# Nanobody variants against a gammaproteobacterial HPt domain-containing protein

Target, an HPt domain-containing protein from Gammaproteobacteria: MSTTPHLDREILMTLKDVMEGDFMLLVETFINDSSERIRKLHELVPQGDAETIRRAAHSFKGSSSNIGASRLAELCSQIETQALAGNLDVVPQQLTEIEVEFTRVTTLIQEFNSVG

Starting nanobody (both chains numbered sequentially): DVQLVESGGGLVQPGGSLRLSCVASGFRFSIYQMGWVRQAPGKGLEWVSDILPGGLTYYADSVKGRFAISRDNAKNTLYLQMNRLKPEDTAVYYCARHSGLGPPGDDGDIDIAGQGTQVTVSS

Co-folded model of the target and the binder:
């Protein structure tokens, strides 16, 4: 069980302040890019290329951290660790966890913007 | 079309300084993580520095304290101030755009780079 927050509101508030009118475009770009990253990971698992999976998970971890999606980043780190060890059997389950968390993050970001 | 155009390279003596510029066009510059990578003769690409959309900066250990990355979103321009240059800084320096909000220091996420500007540090 993870105690990592779904969304680090301090990171989002800082980004909103610094980026002003571009903040919403940044968020939309993150959501669209993350959806594509998840799709790519699903494509990669049956191909069995552990190093490519590791790099994709590493990149997604960084992107998630930068927007404040700390729990999503933690889940990406778990895939990165398994792929580095060559253990791809658990990755389909880990991707399911990522899909659930990504949906949660998307909802929370929308709520952040609505209360704003 | 997406373009990154670097300038400001040249020949400089050890201990000198140079300021590189990179003018971006064809995309919304402000929302991208931008960075610099370099390639010394006969070597692979080496990450130098990144700057996030929110302004946080990151540096490779080999340049930390000597180089300063910055951006001017109003001018669509990325900069690299290079101080106390050493012969081992000799390289072609490329301005780079990362895909999405990629992690700093991950040269695997670069989706477009410029044609580069030569920096030569020699006596």
């Amino acid at each position: 069980m993870s105690t990592t927050p779904h969304l680090d509101r301090e990171i989002l508030m800082t980004l909103k302040d610094v980026m002003e009118g571009d903040f919403m475009l940044l968020v939309e770009t993150f959501i669209n890019d993350s959806s594509e990253r998840i799709r790519k990971l699903h494509e990669l698992v049956p191909q069995g290329d552990a190093e490519t999976i590791r790099r994709a998970a590493h990149s997604f971890k960084g992107s998630s951290s930068n927007i404040g999606a700390s729990r999503l980043a933690e889940l990406c780190s778990q895939i990165e660790t398994q792929a580095l060890a060559g253990n791809l059997d658990v990755v389909p389950q880990q991707l399911t966890e990522i899909e659930v968390e990504f949906t949660r993050v998307t909802t929370l970001i929308q709520e952040f913007n609505s209360v704003g | 079309d997406v373009q990154l155009v670097e300038s400001g390279g040249g020949l400089v003596q050890p201990g000198g300084s140079l300021r590189l510029s990179c003018v971006a066009s064809g995309f919304r510059f402000s929302i991208y993580q931008m960075g610099w990578v370099r390639q010394a003769p006969g070597k692979g690409l080496e990450w130098v520095s990144d700057i996030l959309p929110g302004g946080l900066t990151y540096y490779a250990d080999s340049v930390k304290g000597r180089f300063a990355i910055s951006r001017d979103n109003a001018k669509n321009t990325l900069y690299l101030q290079m101080n106390r240059l050493k012969p081992e800084d000799t390289a072609v320096y490329y301005c780079a755009r990362h895909s999405g909000l990629g992690p700093p220091g991950d040269d695997g996420d670069i989706d477009i780079a410029g044609q580069g500007t030569q920096v030569t540090v020699s006596s």

All structures and outcomes below were computed predictions, not laboratory measurements.

Variant 1. Binder leucine 52 was changed to phenylalanine and glycine 54 to alanine. Leu52 had rested against target Asn66, while Gly54 had only grazed target Leu15 and Val18. Following these replacements, the nanobody was predicted to bind much more weakly, and the starting design remained the parent sequence. No reliable bound structure emerged. An added methyl group at position 54 may have crowded the target or strained the binder loop, but the two effects could not be separated here.

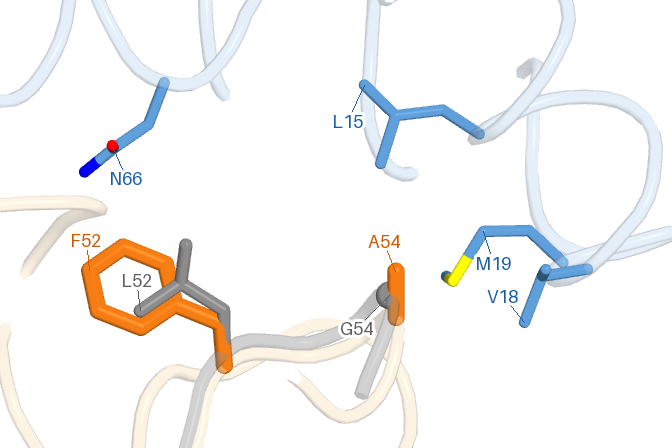
Leucine 52 to phenylalanine and glycine 54 to alanine, with old side chains in gray, new ones in orange, and target Leu15, Val18, Met19 and Asn66 in blue. These views use one predicted model apiece and draw its polar contacts as dashes; the discussion ignores those that don't recur across predictions.

Variant 2. Binder proline 53, which had lain against target Met19, was changed to asparagine. Judged against the parent sequence, the replacement conferred diminished predicted binding and was dropped. The nanobody could not be placed with confidence. Proline offers a nonpolar ring and restrains the backbone, and a polar, more flexible asparagine probably served neither purpose.

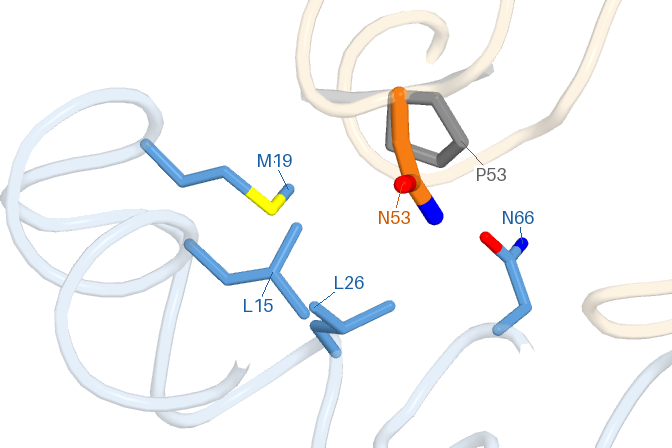
Proline 53 to asparagine, with target Leu15, Met19, Leu26 and Asn66.

Variant 3. Binder leucine 52, the neighbor of target Asn66, was changed to methionine. Relative to the parent sequence, this made an equivalent binder in the prediction, and leucine stayed. Met52 also leaned on Asn66, suggesting that one medium-sized nonpolar side chain could stand in for another. Binder Leu101 lost its contact with target Phe30 at no evident cost.

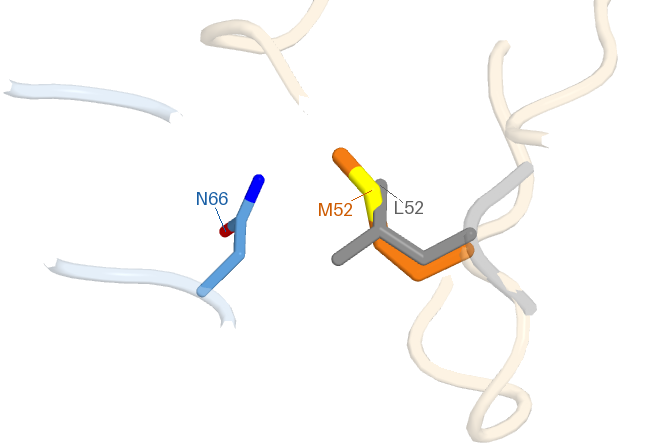
Leucine 52 to methionine, beside target Asn66.

Variant 4. Binder aspartate 109, which had hydrogen-bonded to target Ser59, was changed to glycine. The predicted call was no appreciable effect on binding, so the parent sequence stood. Gly109 made no lasting target contact, and binder Leu101 again parted from target Phe30. The hydrogen bond apparently contributed little, perhaps because water could satisfy the serine equally well.

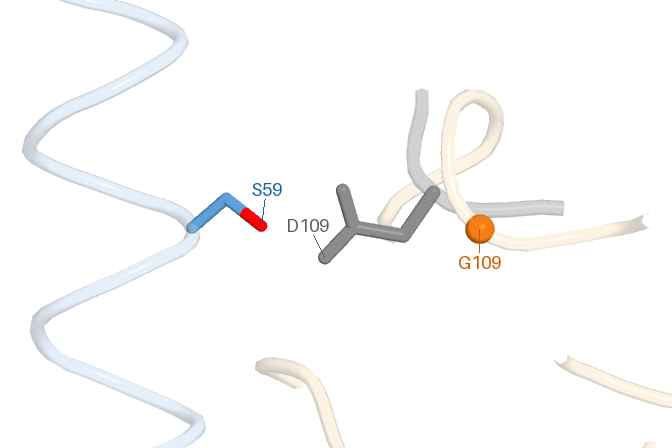
Aspartate 109 to glycine, beside target Ser59.

Variant 5. Binder proline 103 was changed to isoleucine and aspartate 106 to lysine. Pro103 had touched target His58 and Ser59, whereas Asp106 had no persistent partner. Following both replacements, the nanobody was expected to bind about as strongly as before, and neither was kept. Ile103 met target His58, Lys61 and Gly62, while Lys106 stayed unengaged. Binder Ser30 also settled against target Asp22, and binder Ile31 against target Thr29. Position 103 did not seem to require the proline ring.

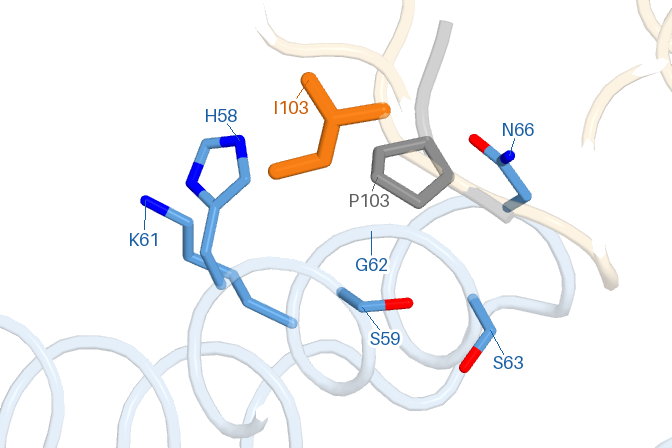
Proline 103 to isoleucine, with target His58, Ser59, Lys61, Gly62, Ser63 and Asn66.

Variant 6. Binder aspartate 109, the hydrogen-bond partner of target Ser59, was changed to glutamine. Judged against the parent sequence, this conferred essentially no change in modelled binding and was not adopted. Gln109 preserved the bond, while binder Leu101 lost contact with target Phe30. The negative charge at position 109 appeared dispensable.

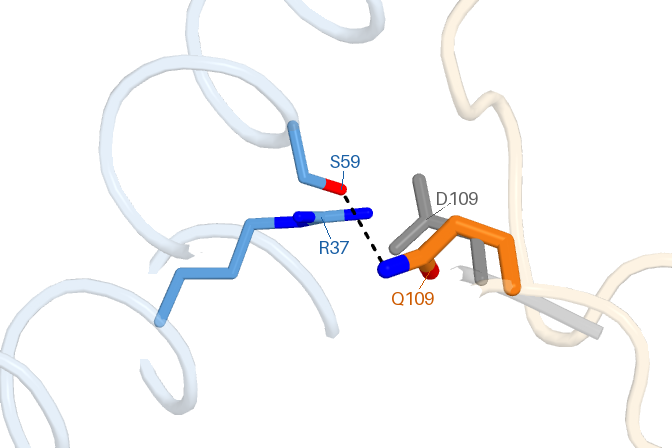
Aspartate 109 to glutamine, with target Arg37 and Ser59.

Variant 7. Binder leucine 101 was changed to aspartate. The leucine had nestled among target Leu26, Phe30, Ser63 and Ile67, with its backbone hydrogen-bonded to target Asn66 and the backbone of Ser63. Relative to the parent sequence, the replacement made a far poorer predicted binder and was discarded. No dependable complex was obtained. The likely cause was the cost of stripping water from a carboxylate to place it against a largely hydrophobic patch.

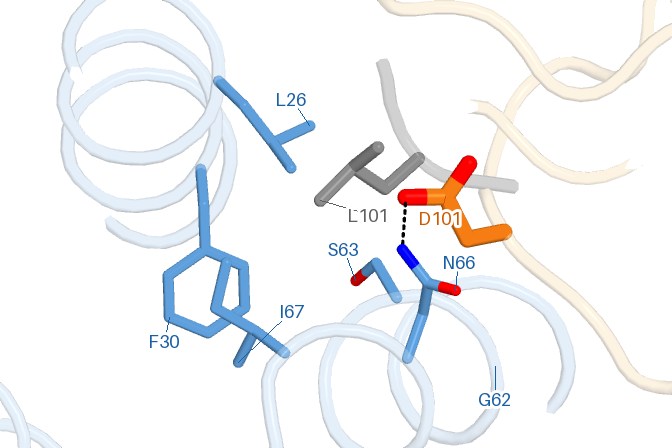
Leucine 101 to aspartate, with target Leu26, Phe30, Gly62, Ser63, Asn66 and Ile67.

Variant 8. Binder aspartate 106 was changed to leucine and aspartate 109 to serine. Only Asp109 had held a steady contact, its hydrogen bond to target Ser59. The prediction was that binding stayed about level, and the parent sequence was retained. Neither new residue engaged the target consistently, and binder Leu101 lost touch with target Phe30. Neither aspartate seemed necessary in this background.

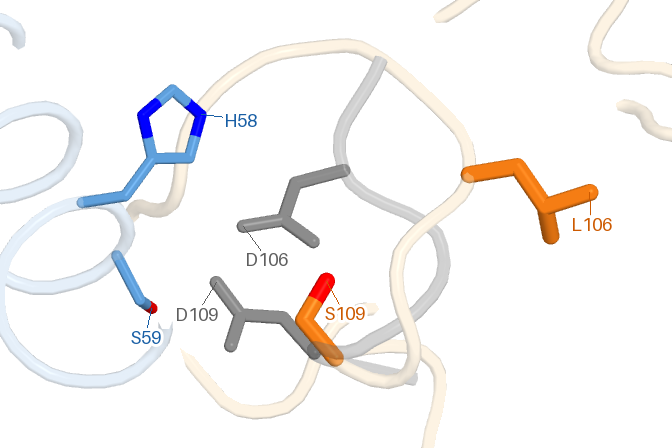
Aspartate 106 to leucine and aspartate 109 to serine, with target His58 and Ser59.

Variant 9. Binder glycine 100 was changed to phenylalanine and proline 103 to alanine. Gly100 had just brushed target Asp33, and Pro103 had sat against target His58 and Ser59. Following these replacements, the nanobody was predicted to bind more strongly, and both entered the parent sequence. Phe100 spread across target Leu26, Thr29, Phe30 and Asp33, and its backbone hydrogen-bonded to target Arg37. Ala103 kept only His58. Binder Ile31 gained target Thr29, while binder Leu101 gave up Phe30. Covering a partly hydrophobic helix face with an aromatic ring plausibly explained the gain, although Phe100 was never tested alone.

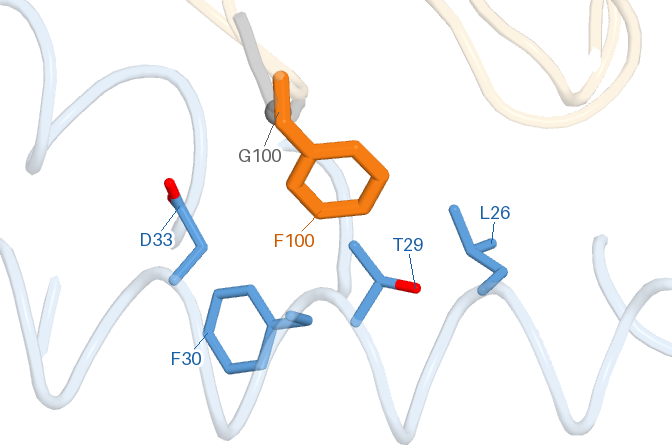
Glycine 100 to phenylalanine, with target Leu26, Thr29, Phe30 and Asp33.

Variant 10. Binder serine 30 was changed to tryptophan and leucine 52 to histidine. Ser30 had hydrogen-bonded to target Asp22, and Leu52 had contacted target Asn66. Judged against the new parent sequence, the pair conferred greatly diminished binding in the prediction and was set aside. The bound arrangement was too uncertain to interpret. Tryptophan removed a hydroxyl suited to Asp22 and added considerable bulk, while histidine made position 52 more polar; either could have been responsible.

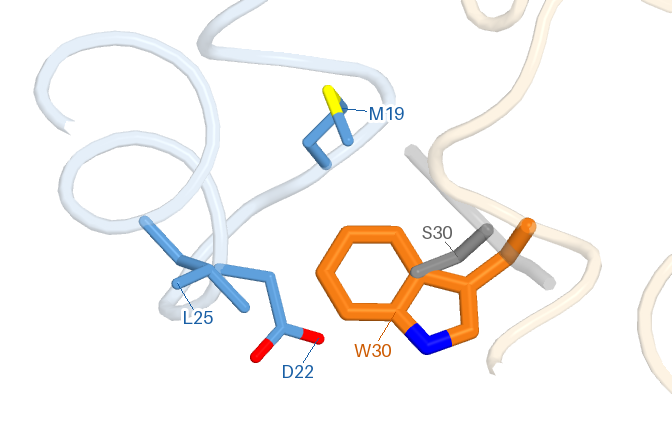
Serine 30 to tryptophan, with target Met19, Asp22 and Leu25.

Variant 11. Binder arginine 28 was changed to glutamine and leucine 56 to asparagine. In this parent sequence, Arg28 had lain along target Leu25, and Leu56 had no regular target contact. The replacements made the nanobody a far better predicted binder, and both were carried forward. Gln28 kept Leu25 and hydrogen-bonded to target Asp22. Target Arg37 switched its hydrogen bond from the backbone of binder Phe100 to that of Leu101, which lost its backbone bond to target Ser63. The new bond to Asp22 or a subtle repositioning may have helped, but neither replacement could be credited alone.

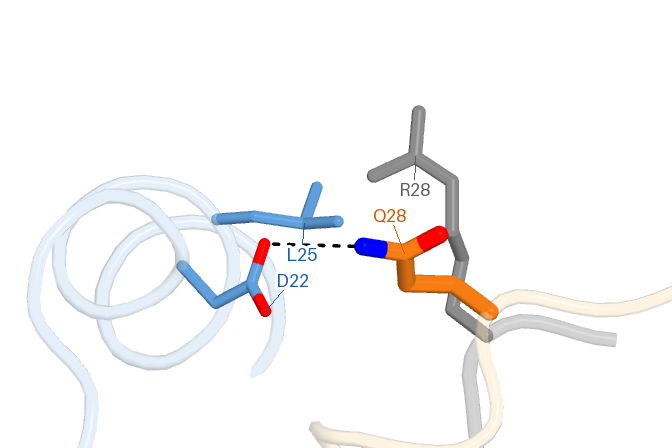
Arginine 28 to glutamine, with target Asp22 and Leu25.

Variant 12. Binder alanine 103 was changed to asparagine and glycine 108 to glutamine. Ala103 had rested on target His58, and Gly108 had scarcely reached target Arg55. The predicted call was reduced binding, and neither was kept. Asn103 touched His58 and hydrogen-bonded to its side chain and backbone, while Gln108 lay against Arg55 and hydrogen-bonded to it. Binder Ser30 gained packing against target Asp22, and binder Asp106 lost a contact it had by then acquired with His58. The added bonds did not explain the decline, though they may have failed to repay the cost of dehydrating polar groups.

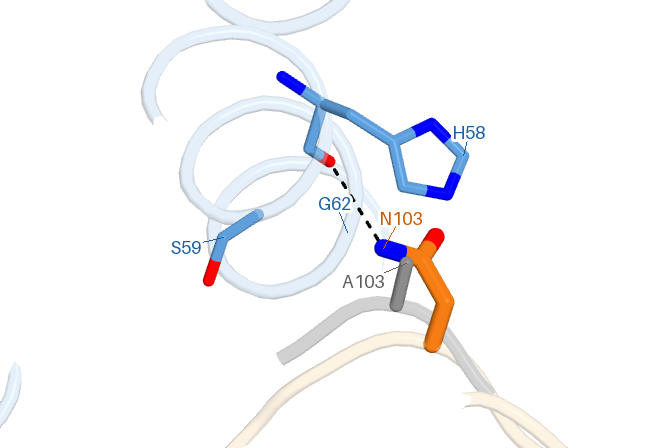
Alanine 103 to asparagine, with target His58, Ser59 and Gly62.

Variant 13. Binder glycine 102 was changed to serine and alanine 103 to glutamate. The Gly102 backbone had hydrogen-bonded to target Asn66, and Ala103 had touched target His58. Following the replacements, the nanobody was computed to bind about as strongly as before, leaving the parent sequence unchanged. Ser102 retained the backbone bond. Glu103 contacted target His58, Lys61 and Gly62 and formed a salt bridge with Lys61. That charge pair may have been too exposed to water to add much.

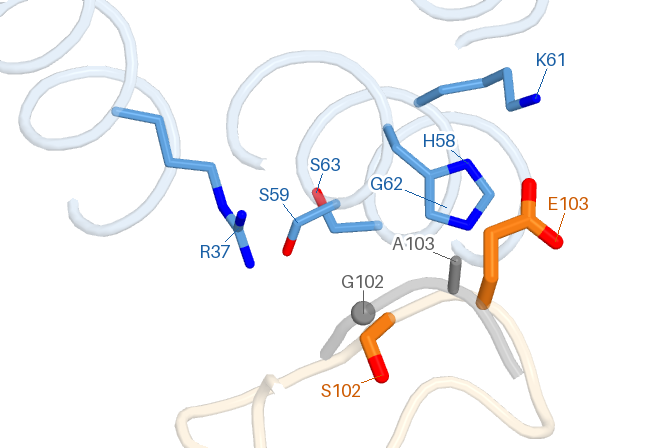
Glycine 102 to serine and alanine 103 to glutamate, with target Arg37, His58, Ser59, Lys61, Gly62 and Ser63.

Variant 14. Binder aspartate 106, which in this parent sequence had leaned on target His58, was changed to glutamate. The replacement conferred sharply diminished predicted binding and was dropped. Glu106 found no stable partner. Binder Gln28 lost its bond to target Asp22, and binder Pro53 its contact with target Leu26. Target Arg37 returned from the backbone of binder Leu101 to that of Phe100, and Leu101 regained its bond to target Ser63. These scattered changes suggested that the whole nanobody had shifted. Why one extra methylene would do this was unclear, since lysine and leucine had been tolerated here in the starting background.

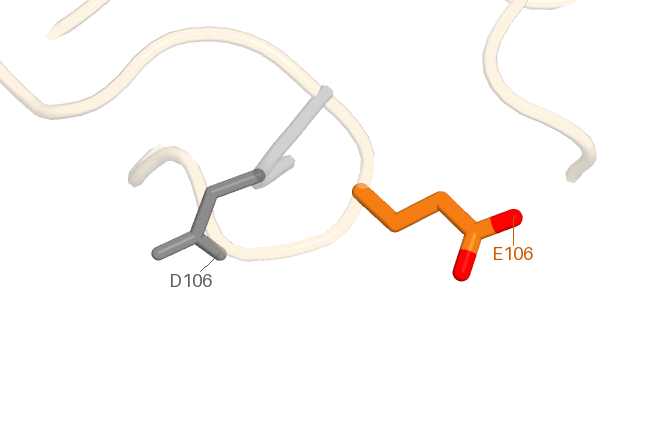
Aspartate 106 to glutamate, with the old binder laid onto the new pose and no target residue close enough to draw.

Variant 15. Binder leucine 52, still against target Asn66, was changed to phenylalanine. Relative to the parent sequence, this made a better predicted binder, and it was adopted. Phe52 stayed on Asn66, where its flat ring may have covered the amide more fully. Binder Ser30 gained packing against target Asp22, while binder Gly102 lost its bond to Asn66 and binder Asp106 left target His58. The result cast suspicion on Ala54 in variant 1, although the backgrounds differed. It also suggested that losing the His58 contact did not alone explain variant 14.

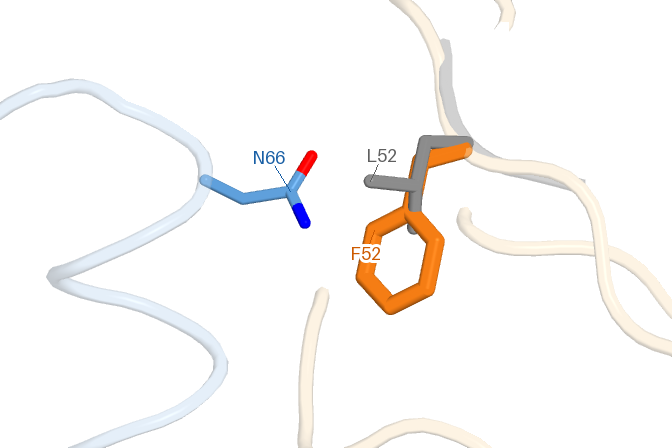
Leucine 52 to phenylalanine, beside target Asn66.

Variant 16. Binder glutamine 28 was changed to arginine and aspartate 109 to asparagine. Gln28 had touched target Leu25 and hydrogen-bonded to target Asp22, and Asp109 had bonded to target Ser59. The predicted call was no real change in binding, so the parent sequence stood. Arg28 kept Leu25 and formed a salt bridge with Asp22, while Asn109 had no lasting partner. Unless the replacements offset each other, either side chain served at position 28, which left the large gain in variant 11 partly unexplained.

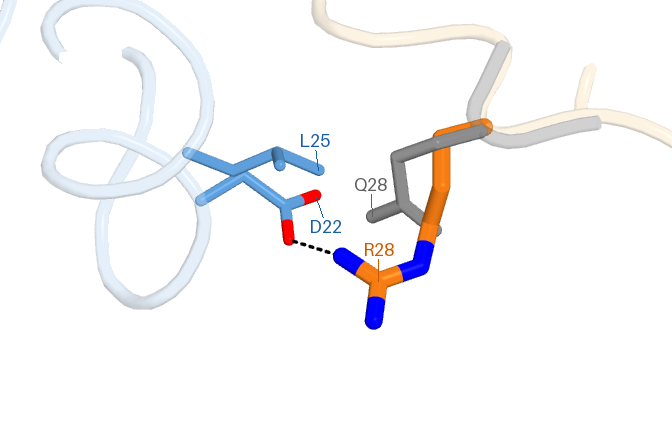
Glutamine 28 to arginine, with target Asp22 and Leu25.

The best design overall was variant 15, which carried Gln28, Phe52, Asn56, Phe100 and Ala103. It was predicted to bind far better than the starting nanobody, with a confidently modelled interface.

Final sequence: DVQLVESGGGLVQPGGSLRLSCVASGFQFSIYQMGWVRQAPGKGLEWVSDIFPGGNTYYADSVKGRFAISRDNAKNTLYLQMNRLKPEDTAVYYCARHSFLGAPGDDGDIDIAGQGTQVTVSS

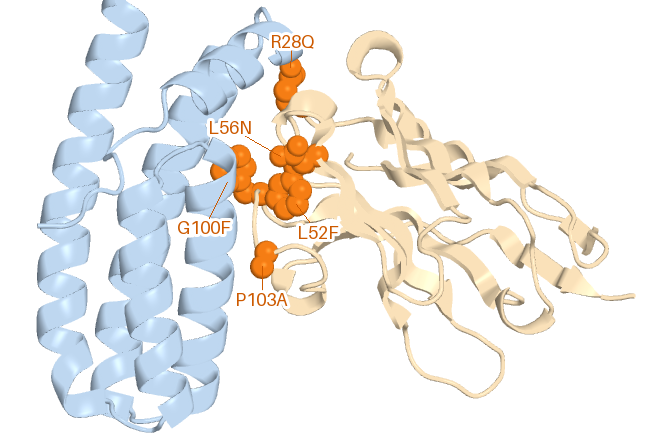
The whole final complex, with the target in pale blue, the binder in pale orange and side chains that differ from the start as orange spheres.

Taken together, the predictions favored nonpolar cover for the helical target surface formed by Met19, Leu25, Leu26, Thr29 and Phe30. Binder Ile31, Pro53 and an aromatic residue at position 100 supplied it. Beside them, the favored design kept leucine at 101, touching target Ser63 with its backbone bonded to target Arg37, and placed phenylalanine at 52 against target Asn66. Target Asp22 was matched by hydrogen-bond donors on the binder: a small serine at 30 and glutamine or arginine at 28. Asn56 came with a large predicted gain but had no steady contact of its own.

Binder positions 103 and 109 accepted several side chains, and extra polar contacts with target Arg55, His58 or Lys61 brought no predicted benefit. The predictions disfavored binder aspartate at 101, asparagine at 53 and, in the later background, glutamate at 106. They also argued for caution with Ala54, Trp30 with His52, and Asn103 with Gln108, all of which were seen only in double replacements.